Side-chain swaps in a minibinder against a bacterial zeta toxin domain-containing protein

Target, a zeta toxin domain-containing protein: MPPSVVILAGPNGAGKSTAAPALLHGALDVDEFVNADVIARGLSAFDPESVAIAAGRVMLARLHELAEQRVSFAFETTLASRTFAPWLRDLSASGYAVHFVFLWLSSADLAVERVADRVRAGGHNVPVETIRRRYQAGVRNFFSLYEPVASTWRLYDGSRREPRLIARRLESQPLKIYDETVWAVVKRQGSI

Starting minibinder: MDEEEIKKHMRIIYKVLKSGNLEALEGKEVMASLMFIVKLMQKDPDIEKLYRKLAKEVKKEEDQ

Predicted complex (target, then binder):
Amino acid sequence: MPPSVVILAGPNGAGKSTAAPALLHGALDVDEFVNADVIARGLSAFDPESVAIAAGRVMLARLHELAEQRVSFAFETTLASRTFAPWLRDLSASGYAVHFVFLWLSSADLAVERVADRVRAGGHNVPVETIRRRYQAGVRNFFSLYEPVASTWRLYDGSRREPRLIARRLESQPLKIYDETVWAVVKRQGSI
Amino acid sequence: MDEEEIKKHMRIIYKVLKSGNLEALEGKEVMASLMFIVKLMQKDPDIEKLYRKLAKEVKKEEDQ
């Protein structure tokens, strides 16, 4: 069977880690899930000062290792970085099915509030400026860089208690829009 | 849960961290050990508490 890579995308605070088991389990069956935050927590038990840079290097090395082994895997990202796009394009050309699941939030302000709530509950913090920058870049990059390399993608509105499907594109099928009003907002954000 | 197996992996990770050569964390053996630990922590939040307790023991043992 051809291998799959699943990208769980969306701004900080979108609930990617909480949604991952349900979203990845049934319809998107993967063998490995790579999460940089868990890597960082594993390293910080020994050496808190080296965590951020080391965790990023370990994550990238692990993703490349899984790809070399032709294993189906998933990882999460805000898509604020442009650097995954050429690598995912190469993976697709080599036979990987590339699947995106994008958890969208209605505003950068909501993302900031969600991260603040997470921090109050003992979770990981991200500076407000970084949250806002990643929010804007992630939506823009999804449409300009990542959507063109996708085999399939699903876009969810994560602004409410339960994620709601906004739009999807499945293999060999036309784009299907479930919420025209929200879709128009997301598309406009992606063109800025 | 086999604490001896967990500590075996932790020693491999700690030896690399102790060396100060963080590029070595990308090596195959230490990567396999780190991914073993990461998978345990993803499955069960209570494992992180055990892991942090064991990390203190491993540091003490390896630093002697």
């Amino acid at each position: 069977m051809p291998p799959s890579v699943v990208i769980l995308a969306g701004p900080n605070g979108a609930g990617k880690s909480t949604a991952a088991p349900a979203l990845l389990h049934g319809a998107l069956d993967v063998d490995e899930f790579v999460n940089a935050d868990v890597i960082a927590r594993g390293l910080s038990a020994f050496d808190p000062e080296s965590v951020a840079i080391a965790a990023g290097r370990v994550m990238l090395a692990r993703l490349h290792e899984l790809a070399e082994q032709r294993v189906s895997f998933a990882f999460e990202t805000t898509l604020a970085s442009r650097t995954f796009a050429p690598w995912l394009r190469d993976l697709s050309a080599s036979g990987y099915a590339v699947h995106f699941v994008f958890l969208w939030l209605s505003s950068a302000d909501l993302a900031v509030e969600r991260v603040a709530d997470r921090v109050r509950a003992g979770g990981h913090n991200v500076p407000v400026e970084t949250i806002r920058r990643r929010y804007q870049a992630g939506v823009r990059n999804f449409f300009s860089l990542y959507e063109p390399v996708a085999s399939t993608w699903r876009l969810y509105d994560g602004s409410r208690r339960e994620p709601r499907l906004i739009a999807r594109r499945l293999e060999s099928q036309p784009l299907k829009i479930y919420d025209e009003t929200v879709w128009a907002v997301v598309k406009r954000q992606g063109s800025i | 849960m086999d604490e001896e197996e967990i500590k075996k992996h932790m020693r491999i990770i700690y030896k690399v961290l102790k060396s100060g050569n963080l590029e070595a964390l990308e090596g195959k053996e230490v990567m396999a050990s780190l991914m073993f630990i990461v998978k345990l922590m993803q499955k069960d939040p209570d494992i992180e508490k055990l892991y942090r307790k064991l990390a203190k023991e491993v540091k003490k043992e390896e630093d002697q």

All structures were modelled, and whether a swap strengthened, weakened or maintained binding was decided by computation, not by measurement.

Variant 1 combined E23D, L25V, E26D and E48D. In the binder's second helix, Glu23 had formed a salt bridge with the target's Arg57, while Leu25 and Glu26 lay against its Val58 and Ala61, respectively. Glu48, in the fourth helix, had packed and paired with the target's Arg41. Under these swaps, predicted affinity went down, and the starting sequence remained the working design. All the aspartates made salt bridges, and Val25 reached the target's Ala54, Arg57 and Val58. However, Asp48 no longer packed along Arg41, and the binder's own Val58 left the target's Phe46. Shortening several side chains may have loosened the fit even though the charges stayed paired.

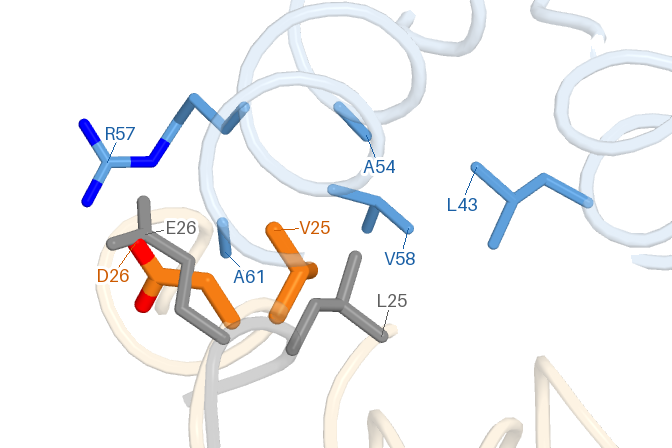
L25V and E26D near the target's Ala54, Arg57, Val58 and Ala61, with old side chains in gray, new ones in orange and target residues in blue. Each close-up shows one of several predicted models, with close polar atoms joined by dashes; the description keeps to bonds found in a majority of the models.

Variant 2 carried A55R alone. Ala55, in the binder's fourth helix, had sat against the target's Ala45 and Phe46. The predicted consequence was weaker binding, and the swap was dropped. The model could not place the variant reliably, so there were no new contacts to read. A long, charged arginine was probably a poor match for a close, nonpolar spot that a methyl group had filled.

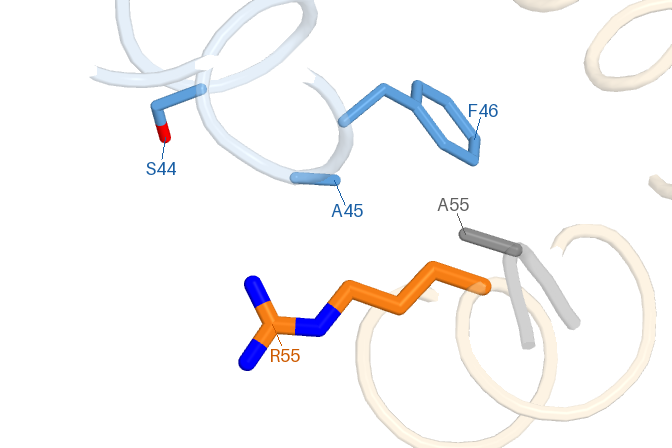
A55R beside the target's Ser44, Ala45 and Phe46.

Variant 3 brought together L17F, L22R, M35F and K59M. Leu17, in the first helix, had touched the target's Leu43 and Phe46, and Leu22, in the second, had only grazed its Ser50 and Ala54. Met35, in the third, had rested on the target's Ile39 and Arg62, and Lys59, in the fourth, on Phe46. With these swaps, predicted binding improved, and the variant became the working design. Phe17 extended its contacts to the target's Asp47, with which Arg22 formed a salt bridge, and Met59 stayed on Phe46. Phe35 added the target's Val58, while the binder's Leu25, Met31 and Leu34 withdrew from it. The binder's Gln42 gained a hydrogen bond to the backbone of the target's Phe33. Broader nonpolar coverage and the new charge pair were plausible contributors, but no single swap could be credited.

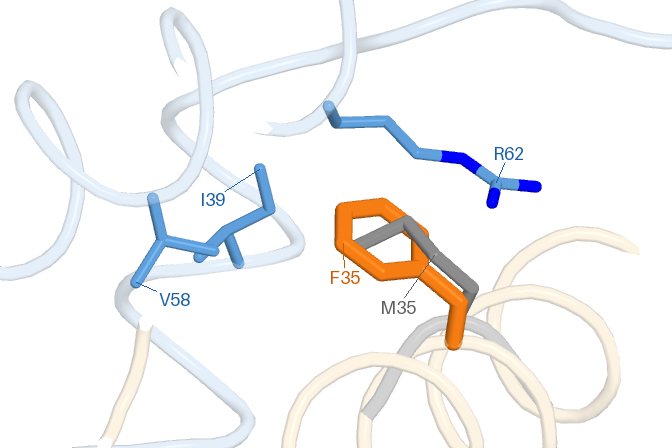
M35F among the target's Ile39, Val58 and Arg62.

Variant 4 introduced M10L, F35N, K39Y and E48L. The binder's Met10, in the first helix, had touched the target's Phe46, and Phe35 had covered its Ile39, Val58 and Arg62. The binder's Lys39 had paired with the target's Glu32, though close to the like-charged Arg62, and Glu48 had paired with Arg41. The working design was predicted to be the better binder by far, and was kept. No dependable pose emerged for the variant. Replacing a nonpolar ring with a small amide while removing charged partners could have undermined the interface in several places at once.

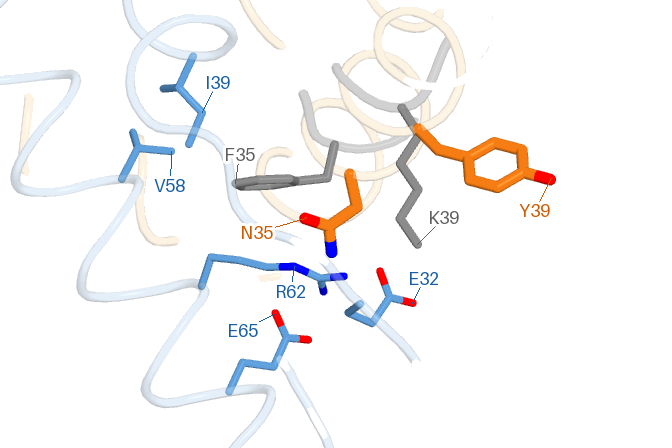
F35N and K39Y near the target's Glu32, Ile39, Val58, Arg62 and Glu65.

Variant 5 made the single swap Y14T in the first helix, where the binder's Tyr14 had packed against the target's Phe46. Under Y14T, computed affinity fell sharply, and tyrosine was retained. Thr14 hardly reached Phe46, and new contacts from the binder's Leu34 and Met41 did not make up for it. The result suggested that Phe46 needed a broad aromatic neighbour here, which a short, branched side chain could not imitate.

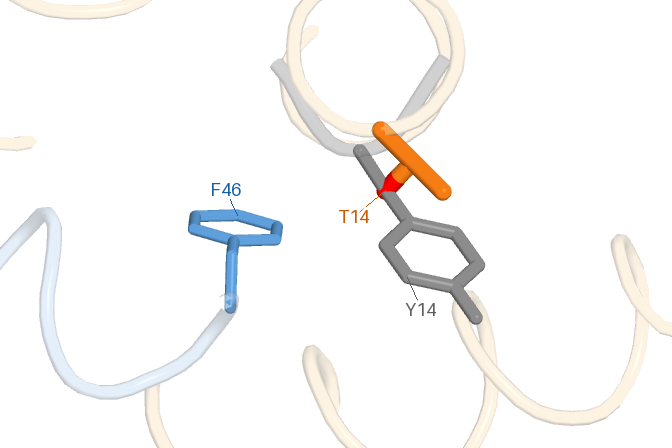
Y14T next to the target's Phe46.

Variant 6 combined Y14E, F17Y, L34F and K39E. The binder's Tyr14 and Phe17 had both lain on the target's Phe46, with Phe17 also touching Leu43 and Asp47. In the third helix, Leu34 had met the target's Leu43 and Lys39 had paired with its Glu32. The modelled result was much weaker binding, and the swaps were discarded. The binding arrangement was too uncertain to interpret. Glu14 removed the ring that had seemed important in variant 5, and Glu39 would have faced a like charge in the target's Glu32, so there was more than one possible cause.

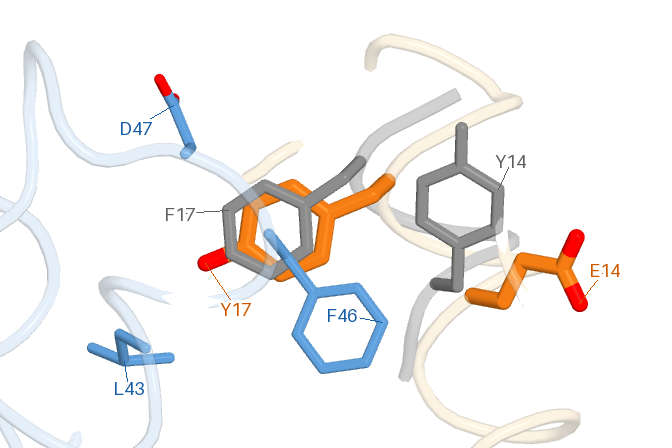
F17Y and Y14E near the target's Leu43, Phe46 and Asp47.

Variant 7 carried Y14R, E23L, L25I and E26S. In the working design, Tyr14 lay on the target's Phe46, Glu23 only brushed its Arg57, and Leu25 touched its Leu43. Glu26 rested on the target's Arg57 and Ala61, forming a salt bridge with the arginine. With these swaps, predicted binding weakened, and none was kept. Ile25 added the target's Val58 and Leu23 remained marginal, while Ser26 lost Arg57 and scarcely met Ala61. Arg14 made little contact with Phe46, and the binder's Ala55 also came away from that ring. Thinner coverage of Phe46 and the missing salt bridge were both likely costs.

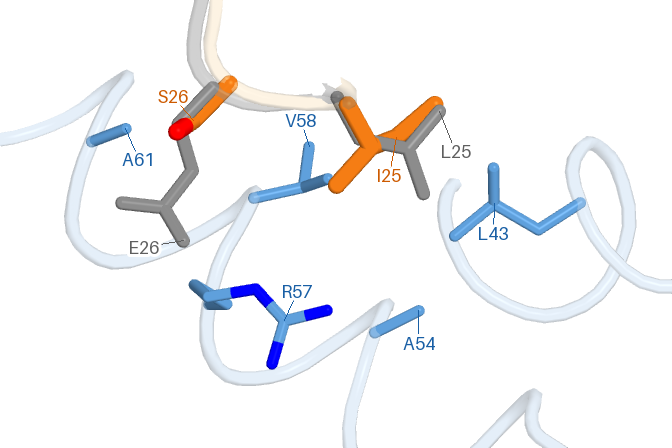
L25I and E26S near the target's Leu43, Ala54, Arg57, Val58 and Ala61.

Variant 8 comprised R22H, L25F, L34V and R52Q. The binder's Arg22 had paired with the target's Asp47, and Leu25 and Leu34 had both touched its Leu43. Arg52, in the fourth helix, had hydrogen-bonded to the target's Ser44 and the backbone of its Arg41. The variant was predicted to roughly match the working design, which stayed in place. His22 hydrogen-bonded to the target's Ser50, Phe25 lay on its Ala54 and Val58, and Val34 touched Leu43 and Val58. Gln52 lost the hydrogen bonds and only skimmed the target's Ala45. Added nonpolar packing may have offset the lost polar contacts; at least in this combination, neither arginine was indispensable.

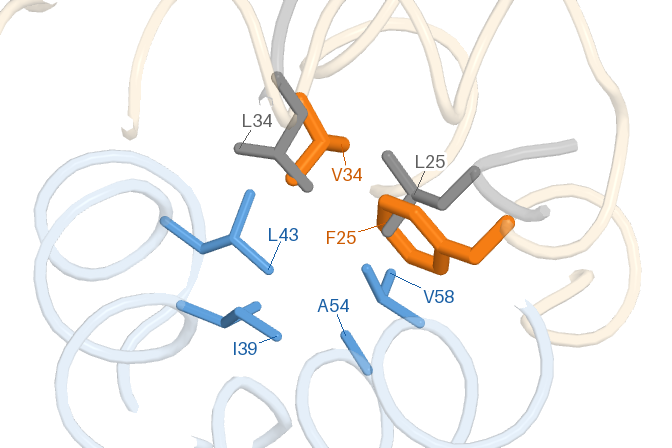
L34V and L25F near the target's Ile39, Leu43, Ala54 and Val58.

Variant 9 changed only the binder's Leu34, the third-helix neighbour of the target's Leu43, with L34M. Under this swap, expected affinity went down, and leucine stayed. Met34 still touched Leu43, although the binder's Glu26 stopped packing on the target's Arg57. The contacts did not clearly explain the decline. A branched side chain, like leucine or the valine of variant 8, may have held this spot more firmly than flexible methionine.

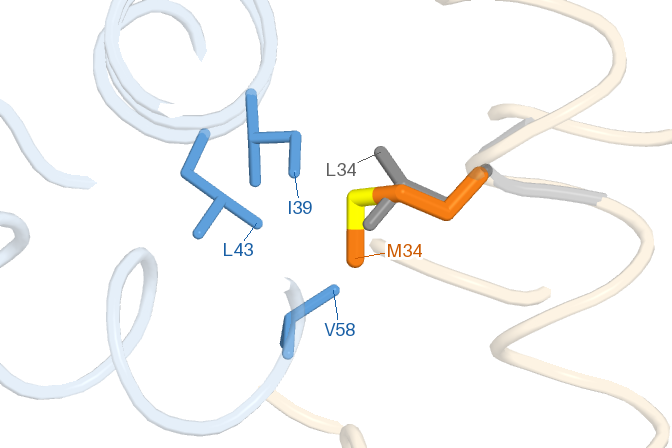
L34M near the target's Ile39, Leu43 and Val58.

Variant 10 carried M59E, late in the fourth helix, where the binder's Met59 had leaned on the target's Phe46. The predicted effect was poorer binding, so methionine was kept. Glu59 still lay against Phe46, and contacts elsewhere were unchanged. The cost was therefore probably chemical: a carboxylate is expensive to shield from water beside a nonpolar ring, and the target's Asp47 was a nearby like charge.

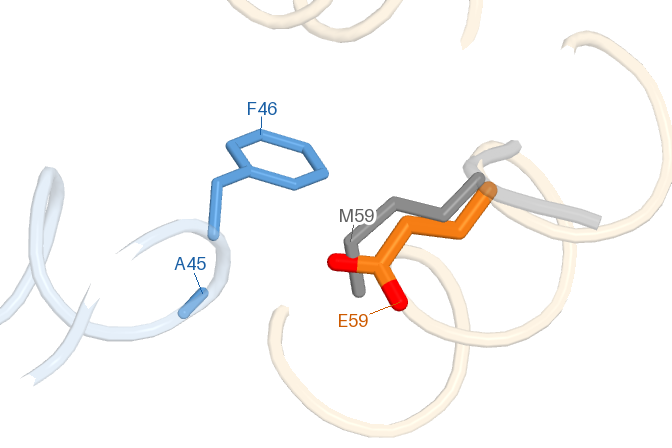
M59E beside the target's Ala45 and Phe46.

Variant 11 combined F17Y, L25V, V38L and E48W. The binder's Phe17 had spanned the target's Leu43, Phe46 and Asp47, and Leu25 had touched Leu43. The binder's Val38, in the third helix, had met the target's Val38 and Ile39, and Glu48 had paired with Arg41. With these swaps, predicted binding weakened greatly, and the working design was unchanged. The model found no trustworthy placement. Added bulk at positions 38 and 48, the loss of Glu48's charge, or a hydroxyl buried at position 17 could each have contributed. F17Y had also been in variant 6, but was not tested alone.

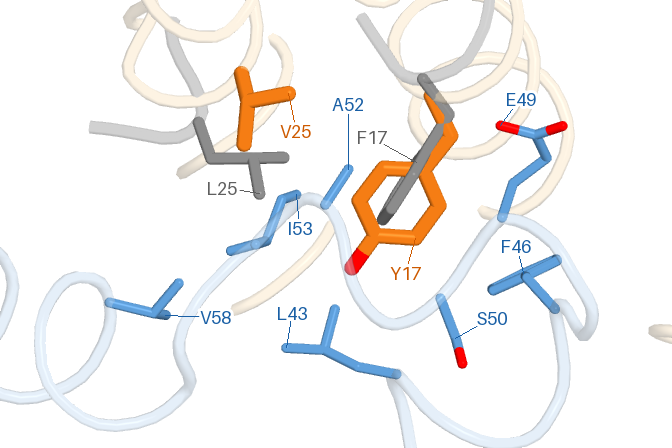
F17Y and L25V with the target's Leu43, Phe46, Ser50, Ile53 and Val58 among the residues drawn.

Variant 12 isolated E26D. The binder's Glu26 had lain along the target's Arg57 and Ala61 and formed a salt bridge with Arg57. The variant was computed to bind about as well as the working design and did not replace it. Asp26 kept the salt bridge but gave up the packing, while the binder's Met31 regained the target's Val58. Either acid seemed adequate here, which hinted that the decline in variant 1 had come from the other swaps or their combination.

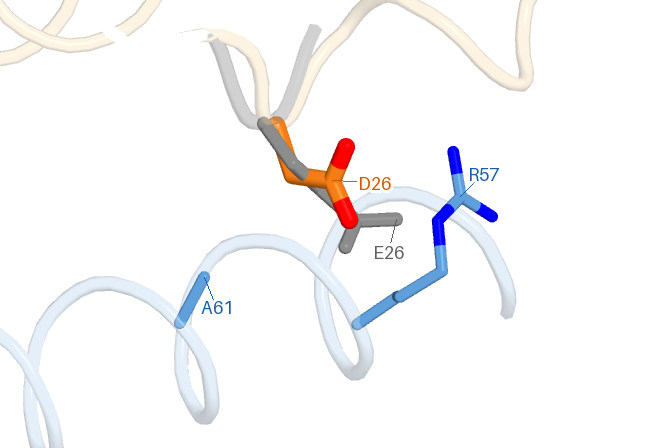
E26D beside the target's Arg57 and Ala61.

Variant 13 trimmed the binder's third helix with V38A, where valine had nestled against the target's Val38 and Ile39. Under V38A, predicted affinity dropped steeply, and valine was retained. Ala38 was left with only a faint touch on the target's Val38. Removing two methyl groups probably opened a gap in a tightly fitted hydrophobic patch.

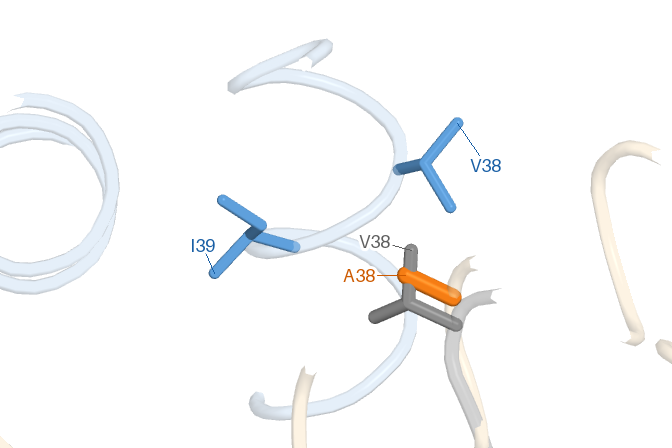
The binder's V38A opposite the target's Val38 and Ile39.

Variant 14 made the swap Y51H in the fourth helix. The binder's Tyr51 had packed on the target's Gly42 and Ala45 and hydrogen-bonded to the backbone of Gly42. The modelled consequence was better binding, and His51 entered the working design. It kept both the hydrogen bond and the packing at Gly42, though not the contact with Ala45. The binder's Met41 settled onto the target's Arg41 and Gly42, while the binder's Val38 left Ile39 and Arg52 lost its backbone hydrogen bond. The smaller ring may have let the helices sit closer over the glycine, although these mixed changes did not establish the reason.

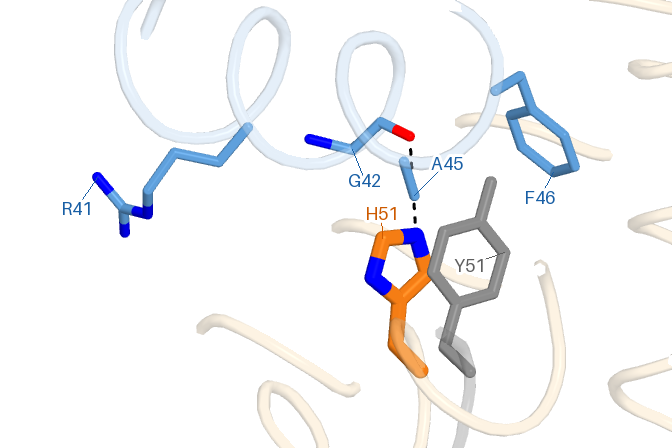
Y51H near the target's Arg41, Gly42, Ala45 and Phe46.

Variant 15 carried M10A, in the first helix, where the binder's Met10 had touched the target's Phe46. With M10A, predicted binding improved, and the swap was carried forward. Ala10 still reached Phe46, the binder's His51 now joined it on that ring, and Met31 touched the target's Val58. Methionine may have been bulkier than the site needed, with alanine letting Phe46 settle among the surrounding side chains.

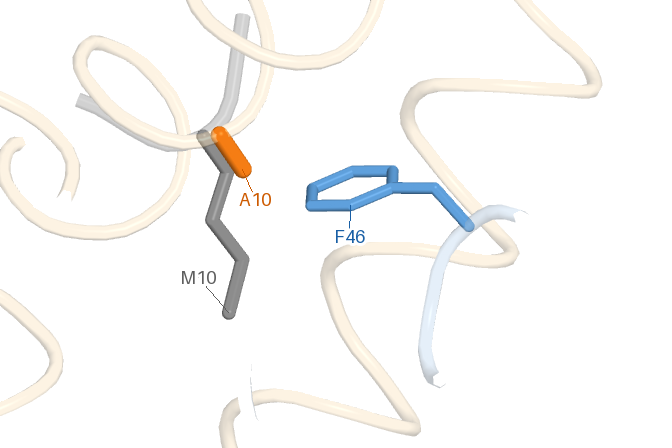
M10A next to the target's Phe46.

Variant 16 combined E26R, L34E, Q42H and E48R. The binder's Glu26 had lain on the target's Arg57 and Ala61, Leu34 on its Leu43, and Glu48 had paired with its Arg41. Gln42, in the third helix, had touched the target's Val38 and hydrogen-bonded to the backbone of Phe33. The working design was predicted to bind far better than this variant, and it stayed. No reliable complex was obtained. The new arginines would have faced target arginines, and Glu34 would have put a charge against Leu43. These likely mismatches left the effect of His42 unknown.

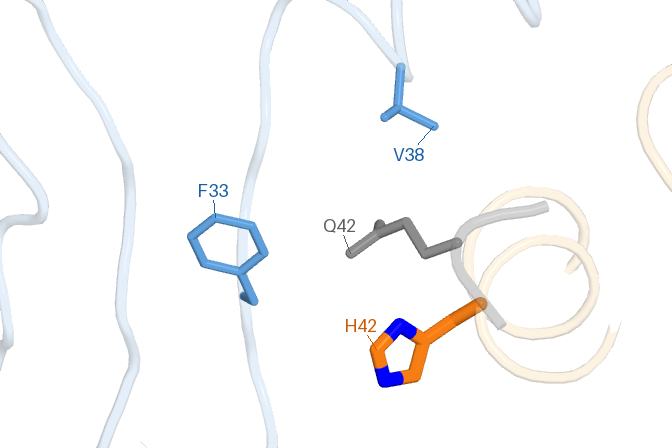
Q42H near the target's Phe33 and Val38, with the variant laid onto the earlier design's pose.

Variant 17 introduced M31P in the third helix, where the binder's Met31 had stretched across the target's Val58, Ala61 and Arg62. Under M31P, computed affinity went down markedly, and methionine was kept. Pro31 made no consistent contact with the target. The binder's Arg22 also lost its salt bridge to Asp47 and Leu25 left Leu43, despite some added packing by the binder's Val38 and Lys39. Proline lacks both methionine's reach and a backbone amide hydrogen, so it may have disturbed the helix and its neighbours as well as vacating the patch.

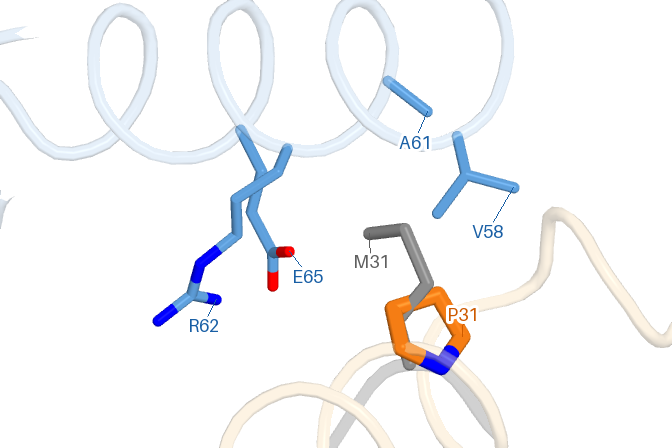
M31P near the target's Val58, Ala61, Arg62 and Glu65.

Variant 18 carried A55L, at the binder alanine that lay against the target's Ala45 and Phe46. The predicted result was weaker binding, and alanine stayed. Leu55 touched only Ala45. The binder's Ala10 and Ile13 lost Phe46 and Phe17 lost the target's Leu43, though Leu34 and Lys39 gained contacts elsewhere. The larger side chain appeared to wedge the first helix away from the target. Together with A55R, this suggested that size was limiting here, whatever the polarity.

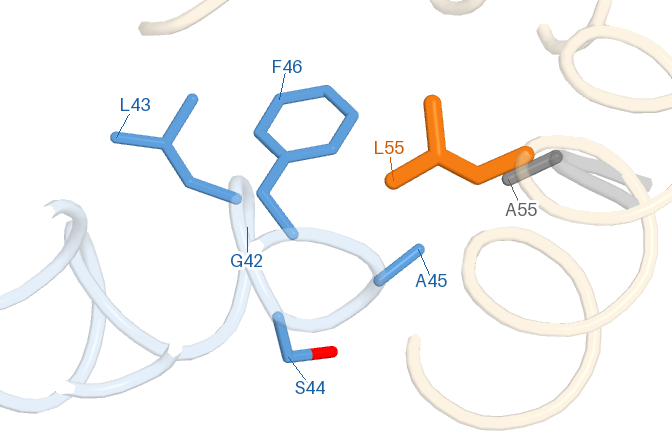
A55L near the target's Gly42, Leu43, Ser44, Ala45 and Phe46.

The best design overall was variant 15, which carried M10A, L17F, L22R, M35F, Y51H and K59M. It was predicted to bind far better than the starting sequence, with a confidently modelled interface.

Final minibinder: MDEEEIKKHARIIYKVFKSGNREALEGKEVMASLFFIVKLMQKDPDIEKLHRKLAKEVMKEEDQ

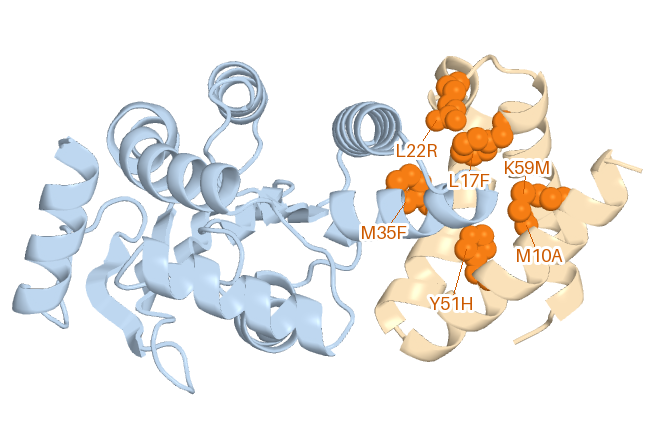
The whole final complex, with the target in pale blue, the binder in pale orange and the side chains that differ from the start as orange spheres.

The predictions favored a binder that closely surrounded the target's Phe46: aromatic rings at binder positions 14 and 17, nonpolar Ile13 and Met59, and small alanines at 10 and 55. They also favored covering the target's hydrophobic helical face, with the binder's Val38 on the target's Val38, a branched residue at 34 on Leu43, and Met31 and Phe35 over Val58 and Arg62. Over the target's Gly42, histidine at 51 was preferred to tyrosine while keeping the backbone hydrogen bond.

Among the polar contacts, the best design set Glu48 against the target's Arg41, Lys39 against Glu32, Arg22 against Asp47 and Glu26 beside Arg57. Support for these was less direct, since they were mostly changed in groups; aspartate was tolerated at 26, and the arginines at 22 and 52 were replaceable in one combination. The predictions argued against losing the ring at 14, shrinking 38, enlarging 55, or placing methionine at 34, an acid at 59 or proline at 31, and, more tentatively, against facing the target's charges with like charges.